# Mutating an antibody Fv against a molybdopterin synthase sulfur carrier subunit

The target was the sulfur carrier subunit of molybdopterin synthase from Piscirickettsiaceae.

Target sequence: MSKVTVKLFASLMQYLPINSTKHHGFDYDITKNPTVGYLIDDLKLPRNVIHIVLLNGVYLDAETRDQKVLTDGDVLGFWPPVAGG

The site combined strand residues, including K7, F9, H51, I52, L54, V75 and W79, with loops at H23–H24, N56–Y59, D72–D74 and P80–V82. The binder was an antibody Fv, numbered sequentially along each chain, with residues marked VH or VL.

Starting design: VH: EVQLVQSGAEVKKPGASVKVSCKASGYTFTDYWMHWVRQAPGQGLEWIGGIYPRNGQTKYRQKFQGRVTMTADTSTSTVYMELSSLRSEDTAVYYCARGLSDDDFFFPFYGMDVWGQGTLVTVSS VL: DVQVTQSPSSLSASVGDRVTITCRSSQSISIGGLFNTLSWYLHKPGKAPQLLIYEGSKRASGVPDRFSGSGSGTDFTLTISSLQPEDFATYYCMQNYNFSPTFGQGTKVEIK

A model of the two together, with the target as the first chain:
């Protein structure tokens, strides 16, 4: 069973699943080898709000992030524009 | 207490390989990148690469690509760095260092907060 | 790779002096204009490096208040407000933008 841990911060936390048991996060099934772009669209995350995306702690540029392929055990975090911490 | 304990000093001939270990304790091994940094005599610090133990993802400095391999054994909480085709310029103290992160968060841009004691690798003919 | 350059390469100071060291990157190293990817380390011969400052200005756990970091984007400063005998060391900045860390060349601080 392949999965990615997805973490949503600040105003993006409103898109966490109702049954989420993790602080900031939940597991996303990746049995189809999705890209980051596919995941954003599947979760209906507002692209105009997504500012910073980290894959396993590595920043993904807006121009190239959509094409990154997700693999089992990845941790993917999303932040909106925030003034600090 | 978070600790990184490295294997002992090595003496190698040019052309050989060396494998240095770094055993982690006191934290969730799979949640943090592990970096390798070296210092040659009279020189500054130089990043070699890193590994993310959760899935084995690696990234290497370009100049080491093809000569370095990093692996992680999650059952023993140990990372390994192997450097092949050794030259005299590879004589250095080699450090492992944990990427800084908060409780729920891993930003490599937070630096490297816990360092191993260092392993001297000497390459001489 | 992004390069960082420290200034000065070395300095001599007395106990109690205020010391400043600068680190300049070849391009901005702030992710999203919000997170500076710059850290500062203290390194003494025969010992492991010690993290002092991360994210440009945040003091690592256990680091004395006399150490402070400032700056953003391309220009960063480490300040030691009152130099102590144990602060004799070489100091390095490190940038980590795009997960490709590079260290400055180092600043050796010698106590007169």
């Amino acid at each position: 069973m392949s999965k990615v841990t997805v973490k949503l911060f600040a105003s993006l936390m409103q898109y966490l699943p109702i049954n989420s048991t993790k602080h900031h996060g939940f597991d996303y099934d990746i049995t189809k080898n999705p890209t980051v772009g596919y995941l954003i669209d599947d979760l209906k995350l507002p692209r105009n709000v997504i500012h910073i995306v980290l894959l396993n702690g590595v920043y993904l540029d807006a121009e190239t992030r959509d094409q990154k392929v997700l693999t089992d055990g990845d941790v993917l975090g999303f932040w909106p524009p925030v003034a600090g911490g | 207490e978070v600790q990184l304990v490295q294997s002992g000093a090595e003496v190698k001939k040019p052309g050989a390989s060396v494998k240095v270990s770094c055993k982690a304790s006191g934290y969730t091994f799979t949640d943090y990148w592990m970096h390798w940094v070296r210092q040659a005599p009279g020189q500054g610090l130089e990043w070699i690469g890193g590994i993310y133990p959760r899935n084995g993802q690696t990234k290497y400095r370009q100049k080491f690509q093809g000569r370095v391999t990093m692996t992680a054994d999650t059952s023993t909480s140990t990372v390994y760095m192997e450097l092949s085709s050794l030259r005299s310029e590879d004589t250095a103290v080699y450090y492992c260092a944990r990427g800084l992160s908060d409780d729920d968060f891993f930003f490599p841009f937070y630096g490297m907060d816990v360092w191993g004691q260092g392993t001297l690798v000497t390459v001489s003919s | 790779d992004v390069q960082v350059t420290q200034s000065p390469s070395s300095l001599s100071a007395s106990v109690g002096d205020r010391v400043t060291i600068t680190c300049r990157s070849s391009q901005s190293i702030s992710i999203g204009g919000l997170f500076n990817t710059l850290s500062w380390y203290l390194h003494k011969p025969g010992k492991a490096p010690q993290l002092l400052i991360y994210e440009g200005s945040k003091r690592a756990s256990g680091v004395p208040d006399r150490f402070s970091g400032s700056g953003s984007g391309t220009d960063f400063t480490l300040t030691i407000s009152s130099l102590q005998p144990e602060d004799f060391a070489t100091y390095y900045c490190m940038q980590n933008y795009n997960f490709s860390p590079t260290f400055g060349q180092g600043t050796k601080v010698e106590i007169k």

All structures and outcomes were computer predictions, and no binding was measured. Each mutant was built on, and compared with, the best design so far, called the template.

## VH F105M

This mutant was predicted to bind on par with the template, which was retained. Phenylalanine had rested against target W79, whereas methionine found no stable partner. VL F35 picked up W79, possibly offsetting the loss.

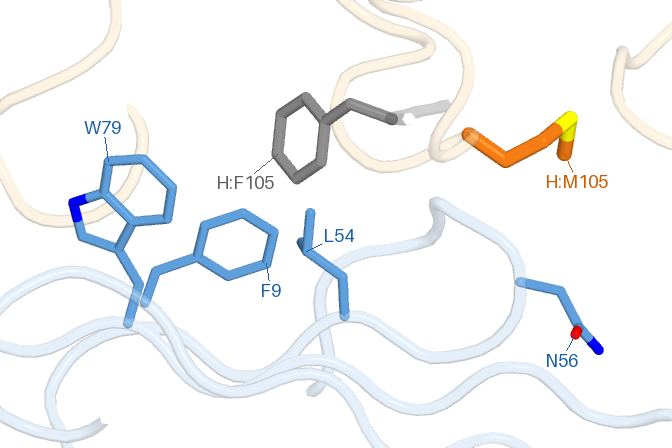
VH F105M beside target F9, L54, N56 and W79, with the old side chain gray, the new one orange and target residues blue. Here and below, any dashes link polar atoms that lie close in one sampled model; some don't hold up in repeat predictions, and the text doesn't count them.

## VH N55E, F106T and P108N

Together these mutations reduced predicted binding and were dropped. VH N55 had hydrogen-bonded to target D74, VH P108 had lain against target G57, and VH F106 had only grazed the surface. The mutant could not be placed reliably, so repulsion between glutamate and D74 remained a conjecture.

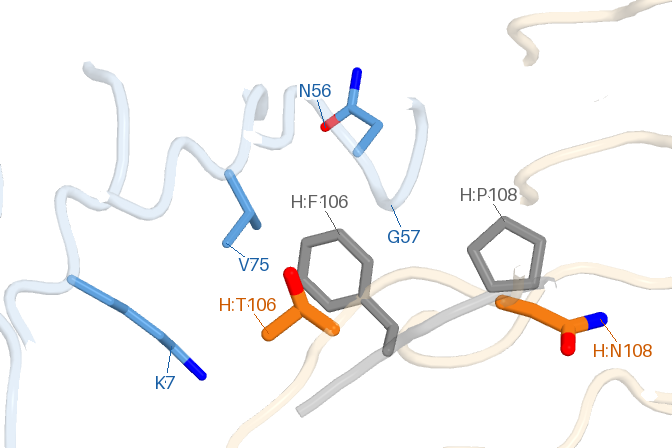
VH F106T and P108N, laid onto the earlier pose, near target K7, N56, G57 and V75.

## VL L34M, G56A and F99M

Given these mutations, the model expected improved binding, and the mutant became the template. VL L34 had skimmed target H51, I52 and V82; the longer, flexible methionine settled against them. VL residue 99 shifted from target V58 to G57, while VL residue 56 stayed out of contact. Elsewhere, VH D102 gained a salt bridge to target K7, and VH F106 and P108 engaged target W79. Closer packing by VL M34 plausibly helped, but its contribution was not isolated.

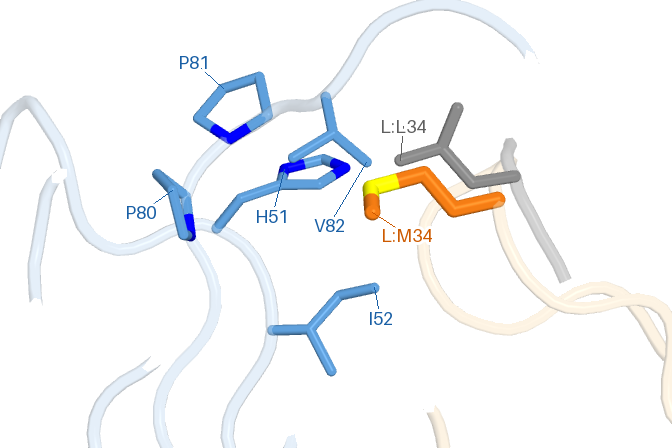
VL L34M beside target H51, I52 and P80–V82.

## VH F106P

The proline mutant was predicted to bind more strongly and was carried forward. A backbone hydrogen bond to target W79 gave way to packing against target N56. VH F105 gained target L54 and V75, and VH R54 bonded to the target G73 backbone, although losses included the K7 salt bridge. Proline restricts the backbone and may have shaped CDR-H3 to seat the neighboring ring on hydrophobic residues.

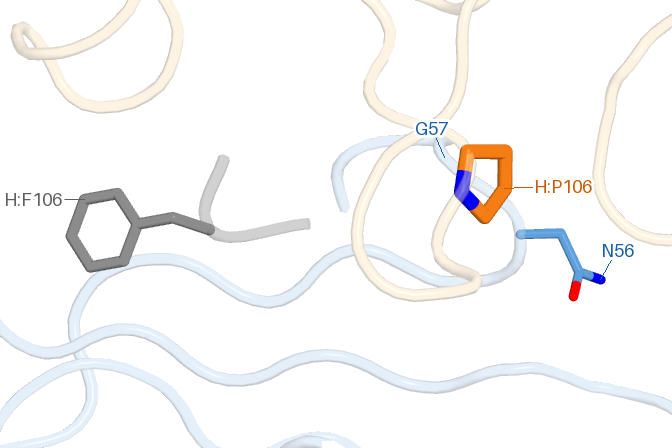
VH F106P near target N56 and G57, with the old binder laid onto the new pose.

## VH Y52A, P106A and P108T

These mutations sharply reduced predicted binding and were discarded. VH residue 52 lost target N56 and V75, VH residue 108 lost target L54 and G57, and VH A106 made only glancing contacts. VH F105 also left L54 and V75. Removing an aromatic ring and both prolines probably cost both packing and loop rigidity.

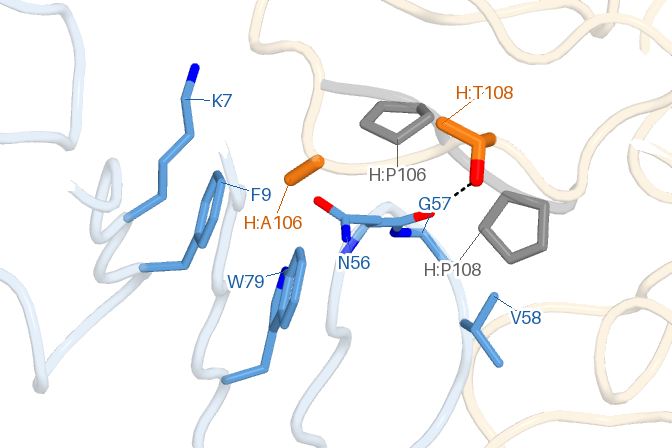
VH P106A and P108T near target K7, F9, N56–V58 and W79, with the old binder laid onto the new pose.

## VH Y52H

With histidine here, the model expected diminished binding, so tyrosine stayed. Packing against target N56 and V75 disappeared, as did a hydrogen bond from VH R54 to target T5. The smaller, more polar ring apparently could not cover the same patch.

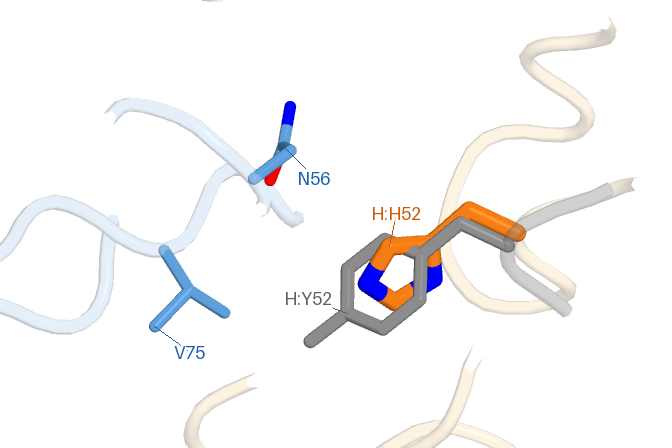
VH Y52H beside target N56 and V75.

## VH N55F, D103R and F107Y

This mutant was predicted to bind far more weakly and was set aside. In the template, VH N55 had hydrogen-bonded to target D74, VH D103 had bonded to target K7 and H23, and VH F107 had contacted target F9 and W79. No dependable pose emerged. A lost polar partner, a positive charge near K7 or a hydroxyl among the aromatics could each have contributed.

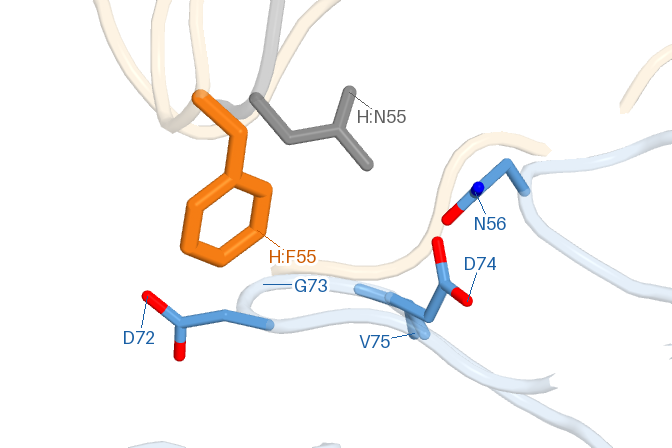
VH N55F beside target N56 and D72–V75.

## VL G32H

The effect of this mutation was to reduce predicted binding, and it was rejected. Glycine had made a backbone hydrogen bond to target H51. Histidine instead lay against target H51, I52 and Y59 and hydrogen-bonded to Y59, but VL I31 lost target L54 and VL M34 lost H51. The added bulk seemed to displace its neighbors.

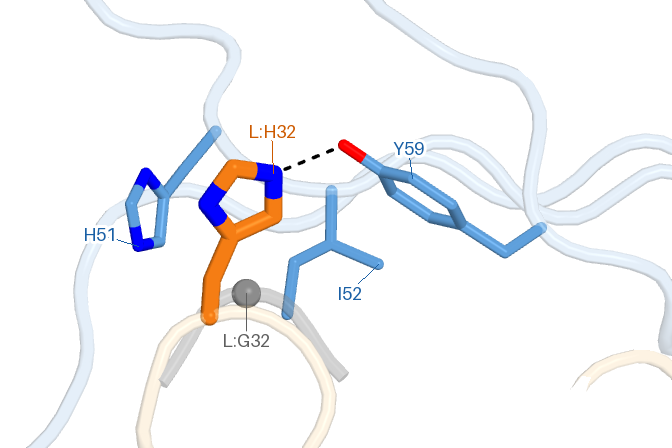
VL G32H beside target H51, I52 and Y59.

## VL G32L

Given leucine, the model also expected diminished binding, and glycine remained. Leucine touched target H51, I52 and Y59, but again the backbone bond vanished and VL I31 left target L54. Similar results from polar and nonpolar replacements suggested that CDR-L1 depended on glycine's small size or backbone freedom.

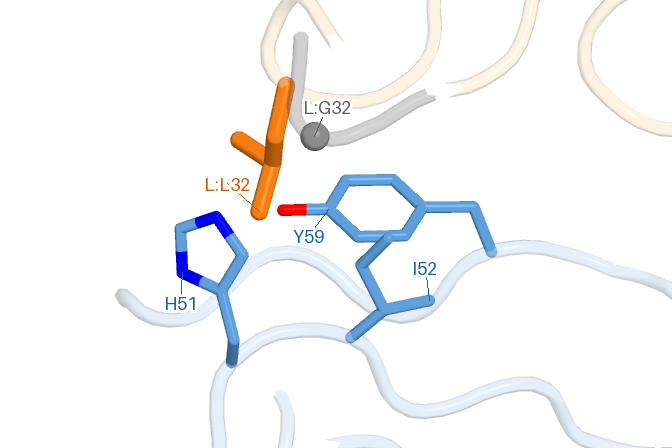
VL G32L beside target H51, I52 and Y59.

## VH K59V and D103Q with VL M34S

Much weaker binding was predicted for this mutant, which was not kept. VH residue 59 lost target V58, and VH Q103 merely brushed target K7, without the earlier hydrogen bonds. Small, polar VL S34 abandoned target H51, I52, P81 and V82. Uncovering that largely nonpolar patch was one plausible cause among several.

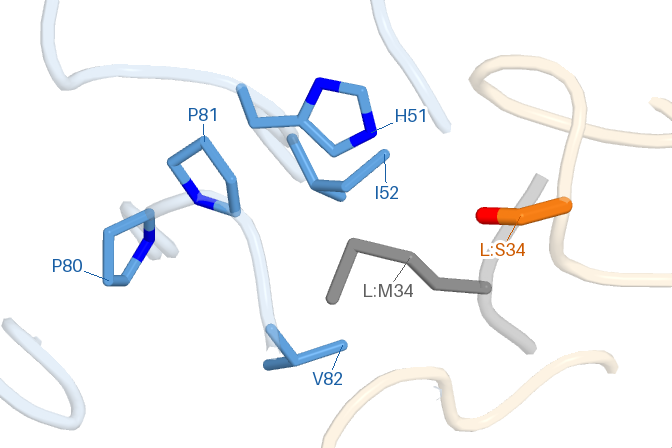
VL M34S beside target H51, I52 and P80–V82.

## VH L100R

This mutation improved predicted binding and entered the template. Neither leucine nor arginine at this CDR-H3 position touched the target consistently, so the contacts did not explain the gain.

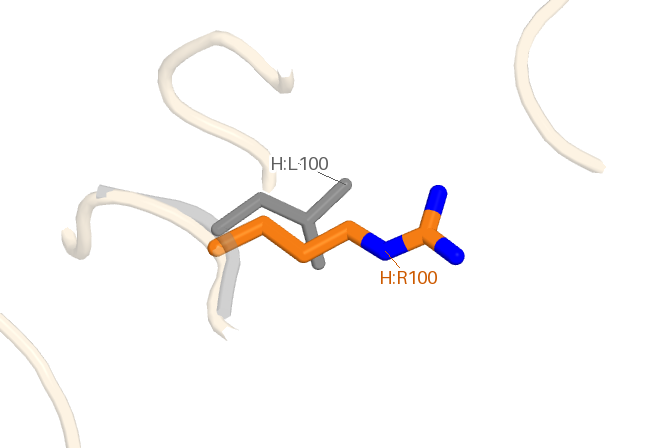
VH L100R, with no target residue close enough to draw.

## VH P106S and P108I with VL M34I

For this combination the model expected greatly diminished binding, and the template stood. The VH prolines had contacted target N56 and L54, while VL M34 had covered target H51, I52 and V82. The mutant's placement was too uncertain to read contacts from. A looser CDR-H3 or a poor fit of branched isoleucine might have been responsible.

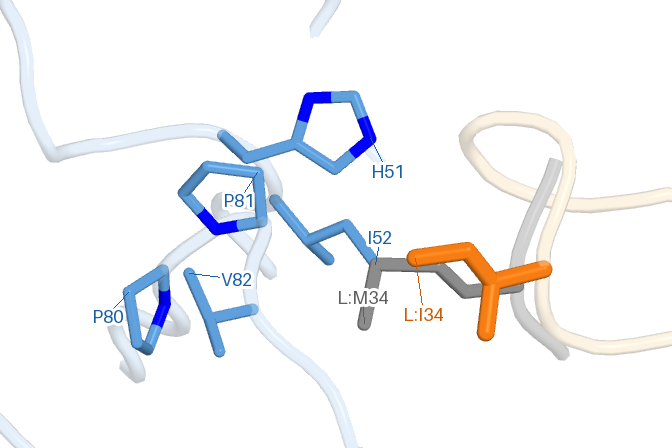
VL M34I beside target H51, I52 and P80–V82.

## VH D103H

The histidine mutant was predicted to match the template and was not adopted. It kept the backbone hydrogen bond to target K7 and the packing against target H24, adding contact with target F9 and a hydrogen bond to H24. These additions brought no evident benefit.

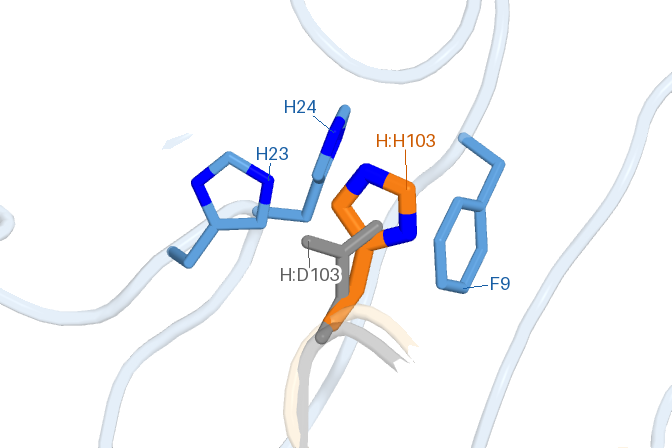
VH D103H beside target F9, H23 and H24.

## VH P106F

Restoring phenylalanine greatly reduced predicted binding, so proline stayed. Either residue touched target N56, but in the mutant VH Y52 lost target V75 and VH N55 lost target G73. New contacts at target G57 and V58 evidently did not compensate. This supported a role for proline in positioning the surrounding interface.

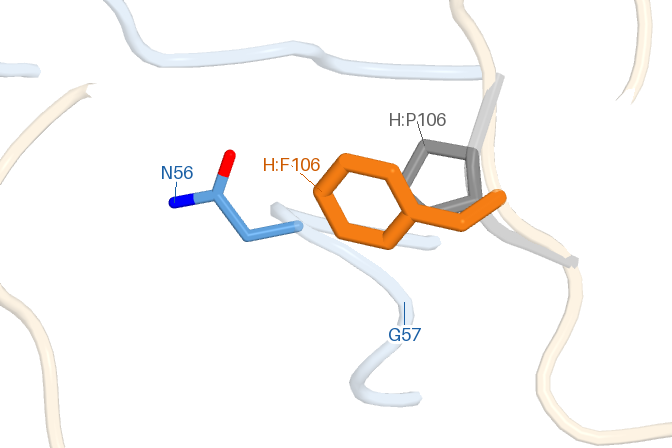
VH P106F beside target N56 and G57.

## VH Y52G

Given glycine, the model expected diminished binding, and the mutation was dropped. Packing on target N56 and V75 was lost, VH W33 lost its bond to the N56 backbone, and VH R54 left target G73 and V75. VH D102 and D103 gained salt bridges to target K7, apparently too little in exchange. As with histidine, the wider losses suggested that tyrosine supported its neighbors.

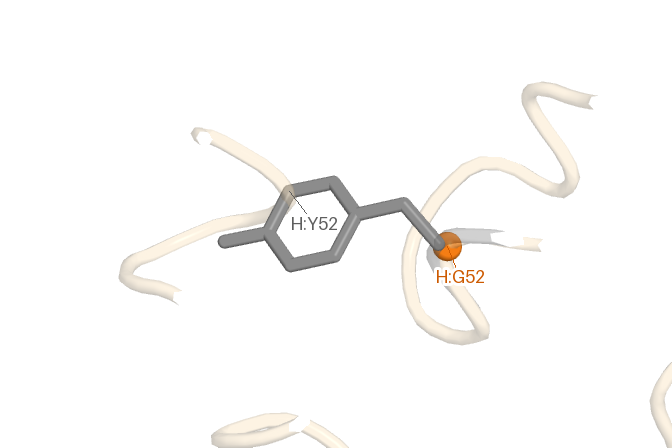
VH Y52G, with the old binder laid onto the new pose and no target residue close enough to draw.

## VH K59L

This mutant was predicted to bind about as well as the template, which went unchanged. Lysine had rested on target V58, which the shorter leucine scarcely reached, while VH D103 gained a hydrogen bond to target H23. The V58 contact seemed either minor or easily offset.

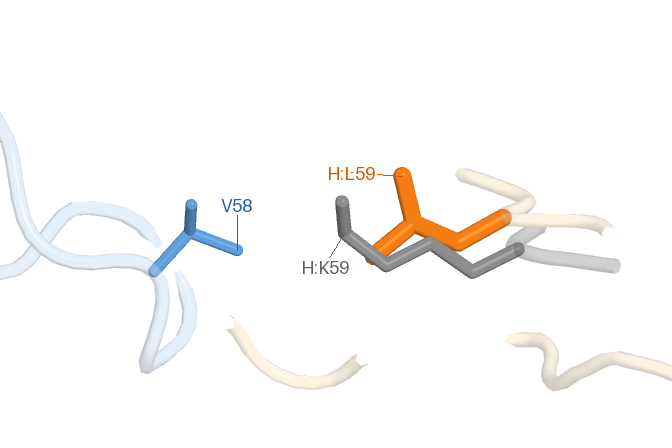
VH K59L beside target V58.

## VH R54K with VL I31P and M34F

The joint effect was to reduce predicted binding, and none of these was kept. VH K54 still met target G73 and V75, and VL F34 still met target H51, I52 and V82. VL P31 held target Y59 but lost I52 and L54. That lost hydrophobic packing was a likely cause, though proline was never tested alone.

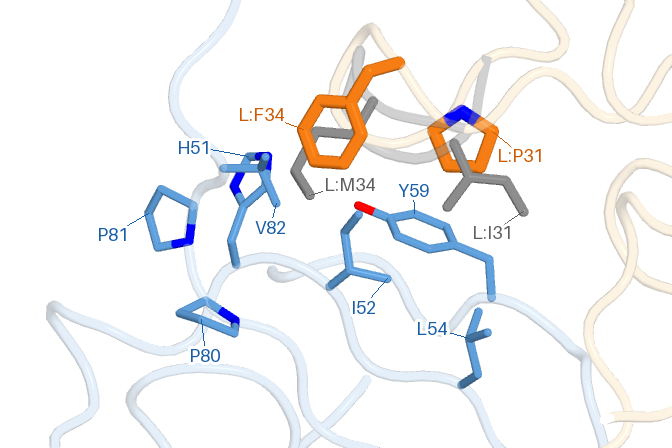
VL M34F and I31P near target H51, I52, L54, Y59 and P80–V82.

## VH D103W

With tryptophan, the model expected essentially unaltered binding, and aspartate remained. The large ring added target F9 and H23 to the existing H24 contact, and the backbone bond to target K7 persisted. Aspartate, histidine and tryptophan thus fared alike, perhaps because that bond mattered more than the side chain.

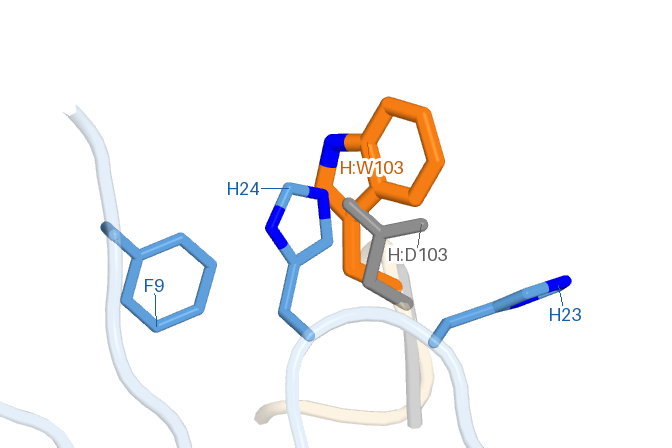
VH D103W beside target F9, H23 and H24.

## The final design

The best design carried VH L100R and F106P with VL L34M, G56A and F99M. Its predicted binding was far better than that of the starting design, and its modelled interface was moderately confident.

Final sequence: VH: EVQLVQSGAEVKKPGASVKVSCKASGYTFTDYWMHWVRQAPGQGLEWIGGIYPRNGQTKYRQKFQGRVTMTADTSTSTVYMELSSLRSEDTAVYYCARGRSDDDFPFPFYGMDVWGQGTLVTVSS VL: DVQVTQSPSSLSASVGDRVTITCRSSQSISIGGMFNTLSWYLHKPGKAPQLLIYEASKRASGVPDRFSGSGSGTDFTLTISSLQPEDFATYYCMQNYNMSPTFGQGTKVEIK

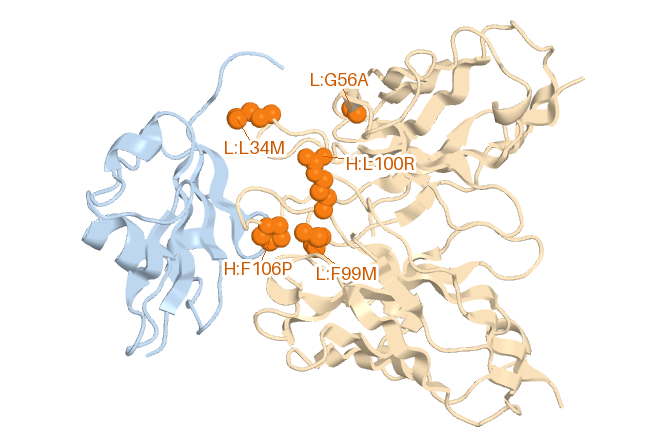
The final complex, with the target pale blue, the binder pale orange and side chains that differ from the start as orange spheres.

## What this target wanted from a binder

The predictions favored nonpolar cover over the target's strands: aromatic VH F105 and F107 across target F9, L54, V75 and W79, and hydrophobic VL I31, M34 and F35 around target I52. Methionine was tolerated at VH 105, but was tried only in the starting design. Polar VH N55 and Q57, together with VH W33, supplied hydrogen bonds to target D74 and N56.

Single mutations gave the clearest preferences: proline at VH 106, tyrosine at VH 52, glycine at VL 32 and, for unexplained reasons, arginine over leucine at VH 100. VH 103 accepted histidine or tryptophan, and VH 59 accepted leucine, without gain.

The predictions argued against shrinking VH Y52, adding bulk at VL 32 or restoring phenylalanine at VH 106. Replacing VH N55, F107 or P108, or VL I31 or M34, was also disfavored, though only in combinations. Extra contacts from a larger side chain were not enough in themselves, particularly when its neighbors lost theirs.